Student: The target is a penicillin-binding protein from Deinococcaceae.

Target sequence: MRRAPLLTLLLALGTPAADARVRLGDVLPAHPWTSGEREVIVVYSHDCGDLGELWSAVLAAGLPVRAVNAEDVPAPAPAGVNVWRGPEATAFARALRVGAYPTVLLVRGGRVLNAWEGTFGGDLGLAGTR

Starting minibinder: SGEELIELMIENGLDELLENKPEDFVEFIEQFEEWLEERGDEGFSNPFDAFVRFMQEAEPEAEELRQRHNRELTEFMEFLLDLQ

Predicted starting complex, target first:
């Protein structure tokens, strides 16, 4: 019987879809803020449309929120959320392999713990912050 | 070594962490432990980086597990970071 988990070591020959995906455990690229214990990063663009529900859900977690506008066109963010935009912000998204907007990242100690690409359902998965 | 990393996780409450977790999540972590045992002479220095490598090698199953057990995975990843 072929066991999928053990055989997947031999099947770690990448698939095209996996190459464009944020990798958990990655160290954050250079960024202009000081990373804390936990933080939420929203990588988005002007093409995302109305993200009001996403912003509300992210802010409800009570963690520091970092907005990264990955493209060269201003896009709105809630009051009190500083938006990082420019070539370095674009490079940040690229280095993390962000392949869809919006992408929500849960980060601790500068490492990506989880990511929601393309959509965000509102649950960061934190036991103490639901 | 892989066995030393497993002992470190157990000493720091791995069994308690996995209590009452979904069976398929627990099985995935057990596969990680088996993977570590097979790599007893690997140069991994901490279990977080080892798990990151295991996740990469276990695609696409790792992504399917993440979608099903988002909280459990986040909690486990934080547990591993605390061991560093």
């Amino acid at each position: 019987m072929r066991r999928a988990p053990l055989l997947t070591l031999l099947l770690a020959l990448g698939t095209p879809a996996a190459d464009a995906r944020v990798r958990l455990g990655d160290v954050l690229p250079a960024h202009p803020w000081t990373s804390g214990e936990r933080e939420v990063i929203v990588v988005y663009s002007h093409d995302c449309g109305d993200l009001g529900e996403l912003w509300s859900a992210v802010l409800a977690a009570g963690l520091p929120v970092r907005a990264v506008n990955a493209e060269d066109v201003p896009a709105p963010a809630p009051a009190g959320v500083n938006v990082w935009r420019g070539p370095e912000a674009t490079a940040f998204a690229r280095a993390l392999r962000v392949g869809a907007y919006p992408t929500v990242l849960l980060v601790r100690g500068g490492r990506v713990l989880n990511a929601w690409e393309g959509t965000f359902g509102g649950d960061l998965g934190l036991a103490g912050t639901r | 070594s892989g066995e030393e990393l497993i002992e470190l996780m157990i000493e720091n409450g791995l069994d308690e962490l996995l209590e009452n977790k979904p069976e398929d999540f627990v099985e995935f972590i057990e596969q990680f432990e088996e993977w570590l045992e097979e790599r007893g002479d690997e140069g991994f220095s901490n279990p977080f980086d080892a798990f990151v490598r295991f996740m990469q090698e276990a695609e696409p199953e790792a992504e399917e597990l993440r979608q099903r057990h988002n909280r459990e995975l986040t909690e486990f990843m934080e547990f591993l970071l605390d061991l560093q």

Tutor: However plausible they seem, the structures and binding effects here are computed, not measured.

Student: What happens when the binder takes D49E and N70E?

Tutor: The pair is expected to reduce affinity, so the starting design remains the reference, the best so far. E49 keeps the salt bridge that D49 makes with the target's R111. Binder N70 hydrogen-bonds to the target's N114 and rests against W116, while E70 hydrogen-bonds to both, reaching N114 through a backbone bond. The contacts don't explain the setback.

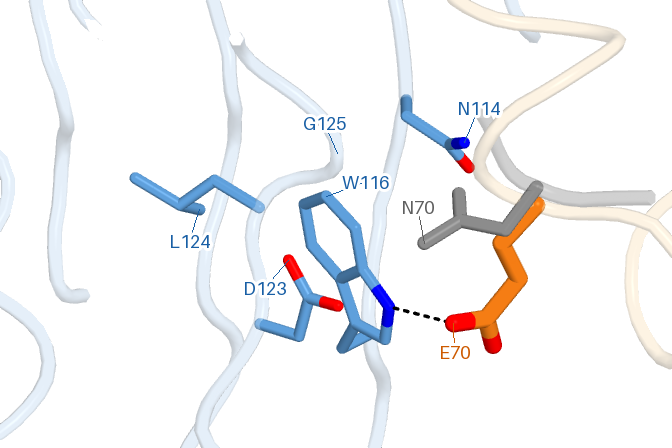
N70E is shown near target N114, W116 and D123, with the old side chain gray, the new one orange and target residues blue. Each close-up shows one of several predicted models, with close polar atoms joined by dashes; some don't hold up in repeat predictions, and the text doesn't count them.

Student: How about D49R with R71E?

Tutor: That is expected to reduce affinity sharply, and neither is kept. On the binder's fourth helix, R49 replaces a salt bridge to the target's R111 with a positive charge beside another. On the sixth helix, R71 pairs with target D123 and lies against G125, whereas E71 only grazes A127. Both charge reversals plausibly hurt.

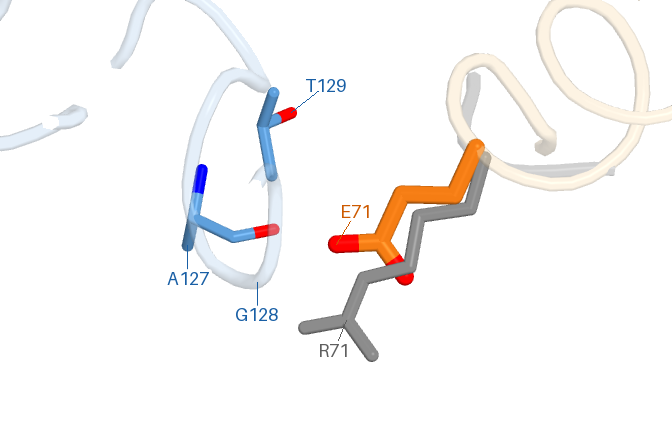
R71E is shown near target A127, G128 and T129, with the old binder laid onto the new pose.

Student: What do Q31I and L81Q do?

Tutor: They are expected to reduce affinity greatly, so the reference stands. Binder Q31 has no lasting contact with the target, while L81 sits against the target's R108 and L113. The mutant cannot be placed reliably, so its contacts are unknown. Polar glutamine may suit that leucine's surroundings poorly, but Q31I could also disturb the binder's fold.

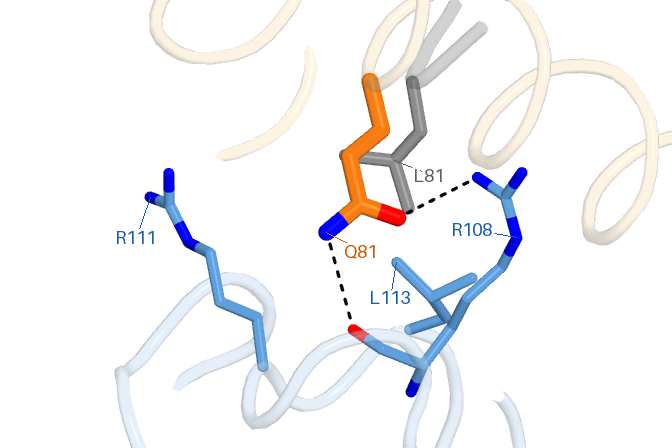
L81Q is shown with target R108, R111 and L113.

Student: And F48R together with E78D?

Tutor: This design is expected to reduce affinity and is set aside. The ring of binder F48 covers the target's G25, R111 and L113. R48 touches only R111, bringing like charges together, and the neighboring D49 loses its salt bridge. Binder D78 still pairs with target R38 and R108, but gives up the contact that the longer E78 has with L113. Losing cover over that leucine may be part of the cost.

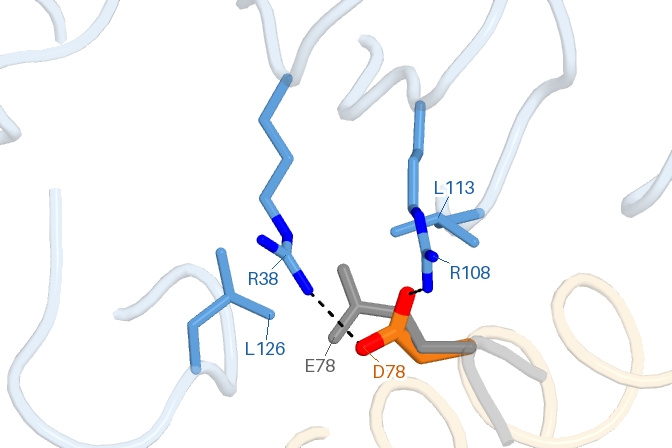
E78D is shown with target R38, R108, L113 and L126.

Student: What comes of M55L and L73I?

Tutor: They are expected to enhance affinity, and both enter the reference. Binder L55 leans on the target's L24, as the methionine does. I73 brushes L24 much as L73 does, and also skims N114. Binder E63 meanwhile loses its salt bridge to target R21. Leucine is less flexible than methionine and may cost less to hold in place, but the contacts offer no clear explanation.

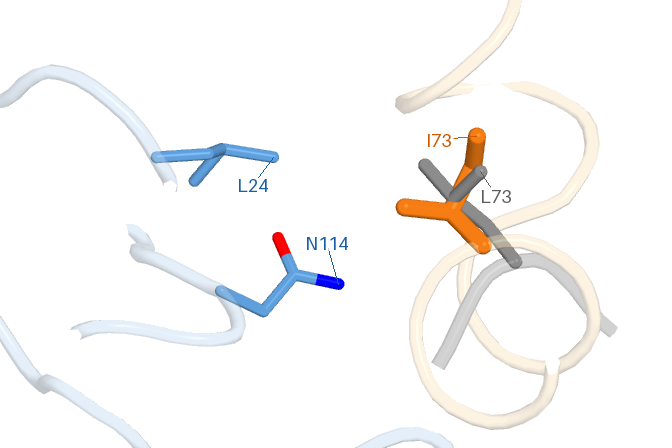
L73I is shown with target L24 and N114.

Student: How does the binder fare with E27L and N70M?

Tutor: A large drop in affinity is expected, and both are discarded. In the reference, binder E27 forms a salt bridge with the target's R3, which leucine cannot do. N70 now just rests against target W116, and M70 touches both W116 and N114. The binder also shifts, breaking the bridge from its R71 to target D123. Methionine may be too bulky here, though the lost charge at 27 could matter too.

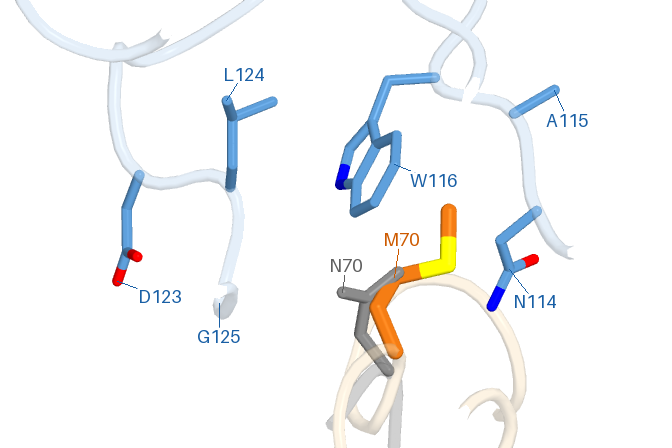
N70M is shown with target N114, A115, W116 and D123.

Student: What about L17F and N70S?

Tutor: These are expected to enhance affinity, so the reference takes both. Binder position 17 makes no lasting target contact with either side chain. S70 turns the asparagine's simple contact with target W116 into hydrogen bonds to W116 and N114, including a backbone bond to N114. Since E70 also makes such bonds, serine's small size may be what suits this spot beside a target strand. An indirect contribution from F17 remains possible.

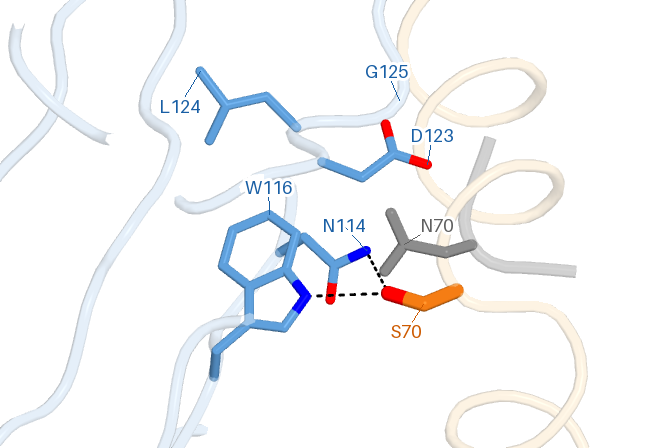
N70S is shown with target N114, W116, D123, L124 and G125.

Student: Suppose the binder takes E78N and D82S.

Tutor: Affinity is expected to fall steeply, and the reference is unchanged. These acids sit a turn apart on the sixth helix. E78 bridges to the target's R38 and R108 and touches L113 and L126, while D82 bridges to R108 and R130. N78 contacts only R108, with hydrogen bonds, and S82 hardly reaches it. Neutral side chains seem a poor substitute facing this cluster of arginines.

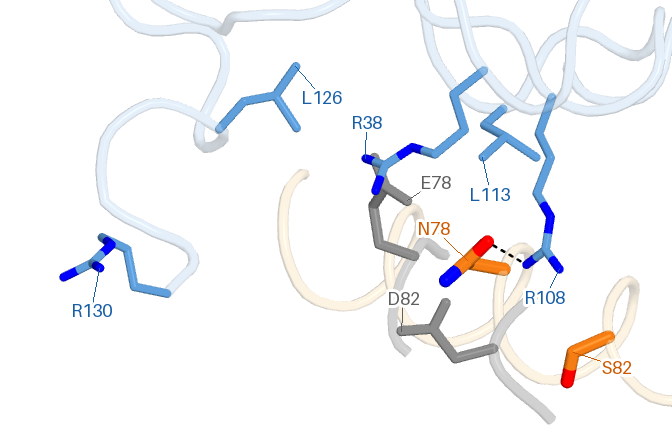
E78N and D82S are shown with target R38, R108, L113 and R130.

Student: What do the predictions say about E63D and D82Y?

Tutor: The pair is expected to reduce affinity substantially and is not kept. Binder D63 gains a salt bridge to the target's R21, which E63 only grazes in this reference. Y82 lies against target R108 and hydrogen-bonds to it, but the aspartate's bridges to R108 and R130 are gone. Binder M77 and L81 also lose touch with target L113. The new bridge apparently cannot make up for this.

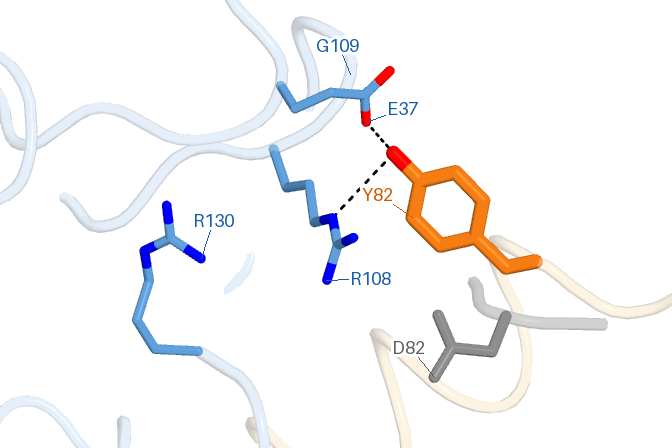
D82Y is shown with target E37, R108, G109 and R130.

Student: And F48V with E75Y?

Tutor: Lower affinity is expected, so neither carries forward. Binder E75 scarcely meets the target's G125, whereas Y75 hydrogen-bonds to the backbone of G125 and A127 and lies against T129 and R130. But V48 keeps only R111 of the phenylalanine's partners, and binder V52 and L55 come away from target G25 and L24. Loosening the fourth helix may outweigh what the tyrosine adds.

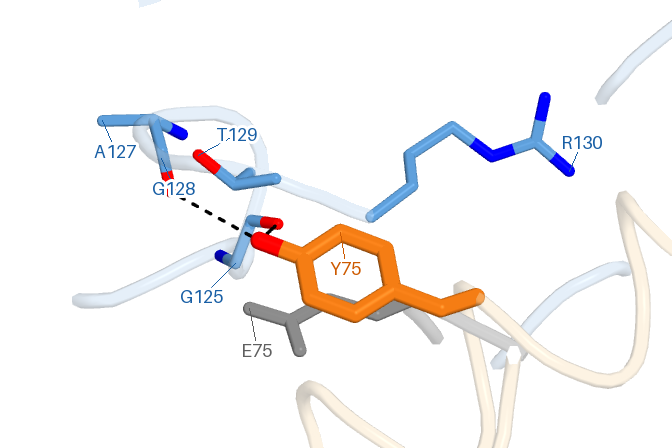
E75Y is shown with target G125, A127, T129 and R130.

Student: What is the effect of F48Y and D49N?

Tutor: They are expected to reduce affinity by a wide margin, and both are dropped. Binder Y48 still touches the target's G25 but no longer R111 or L113. Uncharged N49 loses the bridge to R111 and finds no steady partner. Even these conservative changes release that arginine, suggesting it favors a nonpolar ring along its side and an acid at its tip.

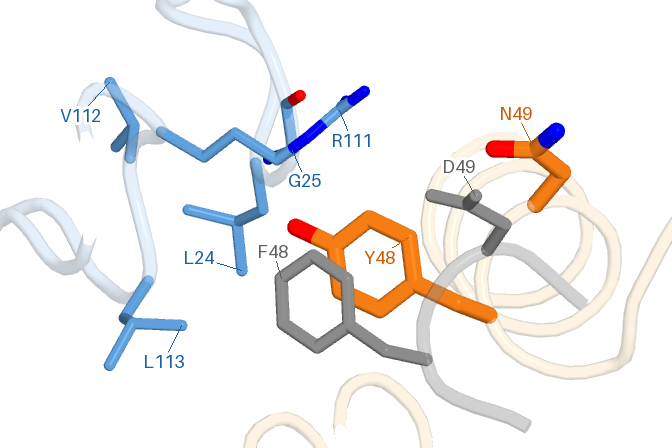
F48Y and D49N are shown with target G25, R111 and L113.

Student: How do F48Q and R71Q turn out?

Tutor: This design is expected to reduce affinity markedly, leaving the reference in place. Binder Q48 holds none of the ring's contacts, and Q71 loses the bridge to the target's D123, just skimming G125. The binder shifts, and its D49, V52 and L55 lose their usual partners. Anchors on separate helices go at once, so the cost cannot be assigned to either.

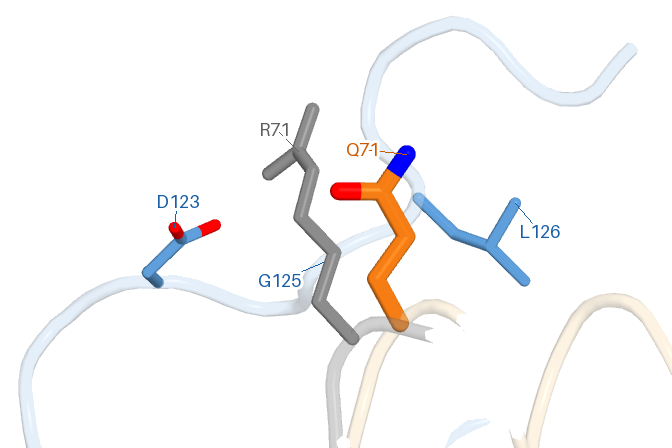
R71Q is shown with target D123, G125 and L126.

Student: What about E78D with D82F?

Tutor: The expectation is reduced affinity, so these are left out. Binder D78 preserves the bridges to the target's R38 and R108 and still touches L113, though not L126. F82 makes only glancing contact with R108, replacing the aspartate's bridges to R108 and R130. The setback is smaller than with E78N and D82S, which fits the idea that keeping a charge at 78 helps.

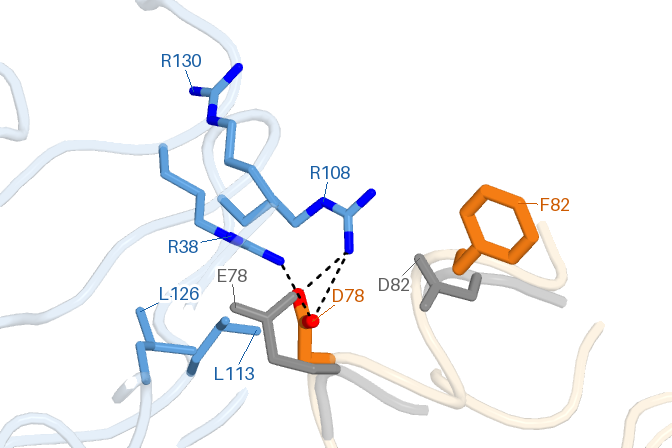
E78D and D82F are shown with target R38, R108, L113 and R130.

Student: What happens with D15E and V52A?

Tutor: They are expected to enhance affinity, and both join the reference. Neither acid at binder position 15 contacts the target steadily. V52 presses against the target's G25, while A52 only brushes G25 and L24, and binder Q56 now meets target R23. A smaller side chain may let the fourth helix settle differently against this loop. However, binder R66 and L81 lose contacts with target A115 and L113, so the gain is not fully explained.

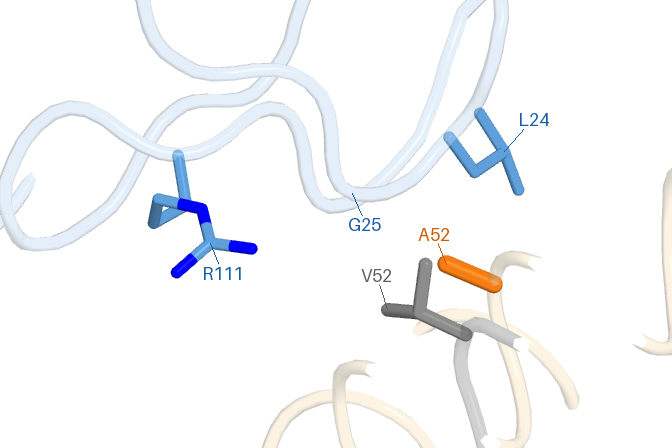
V52A is shown with target L24, G25 and R111.

Student: And A52V combined with R71Q?

Tutor: That is expected to reduce affinity, so A52 and R71 stay. Binder V52 regains its contact with the target's G25. Q71 lies against G125 and hydrogen-bonds to the backbone of A127, but lacks the arginine's bridge to D123. That lost charge pair is a plausible cause, although undoing V52A may contribute.

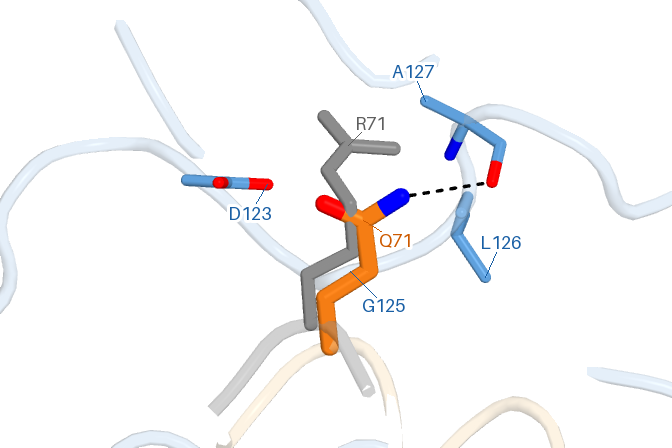
R71Q is shown with target D123, G125, L126 and A127.

Student: How does F48V do alongside E78F?

Tutor: Much weaker affinity is expected, and the pair is not adopted. Binder V48 hardly reaches the target's G25 and R111 and misses L113. F78 lies against target R38, L113 and T129, but cannot replace the glutamate's bridges to R38 and R108. The binder shifts, and its T74 leaves target L124 and G125. Nonpolar bulk seems unable to stand in for charge here.

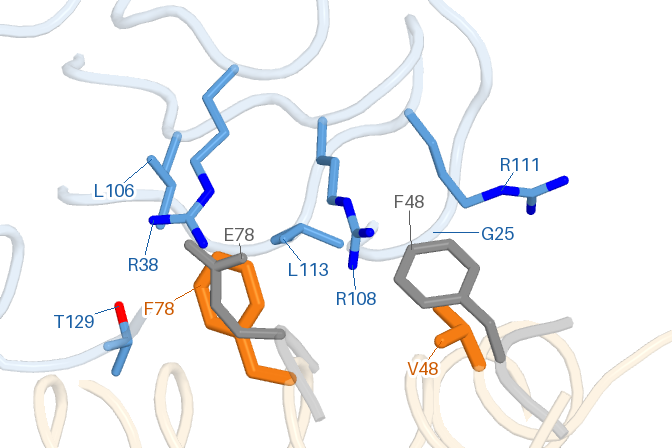
E78F and F48V are shown with target G25, R38, R108, R111 and L113.

Student: Which design is best overall?

Tutor: The one carrying D15E, L17F, V52A, M55L, N70S and L73I. Its interface is confidently modelled, and it is expected to enhance affinity greatly over the start.

Final sequence: SGEELIELMIENGLEEFLENKPEDFVEFIEQFEEWLEERGDEGFSNPFDAFARFLQEAEPEAEELRQRHSREITEFMEFLLDLQ

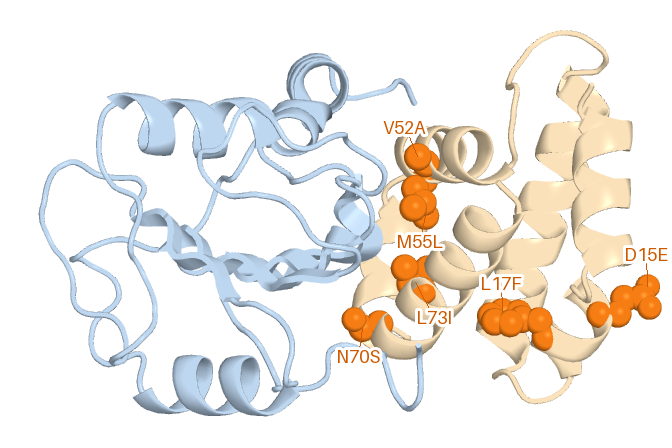
The final complex is shown with the target pale blue, the binder pale orange and side chains that differ from the start as orange spheres.

Student: So what does this target want from a binder?

Tutor: The predictions favor acids facing its arginines: binder E78 at target R38 and R108, D82 at R108, D49 at R111 and, less consistently, E63 at R21. Binder R71 supplies the opposite charge for target D123. They also favor nonpolar cover over the target's L24 and L113, from binder F48, L55 and M77, with L81 against R108. Small residues appear to suit binder positions 52 and 70, and S70 and T74 hydrogen-bond to the target strand around N114.

They disfavor reversing or neutralizing the charges at 49, 71, 78 and 82, replacing F48, making 81 polar, or putting a long side chain at 70. Because the mutations come in pairs, each single preference remains an inference.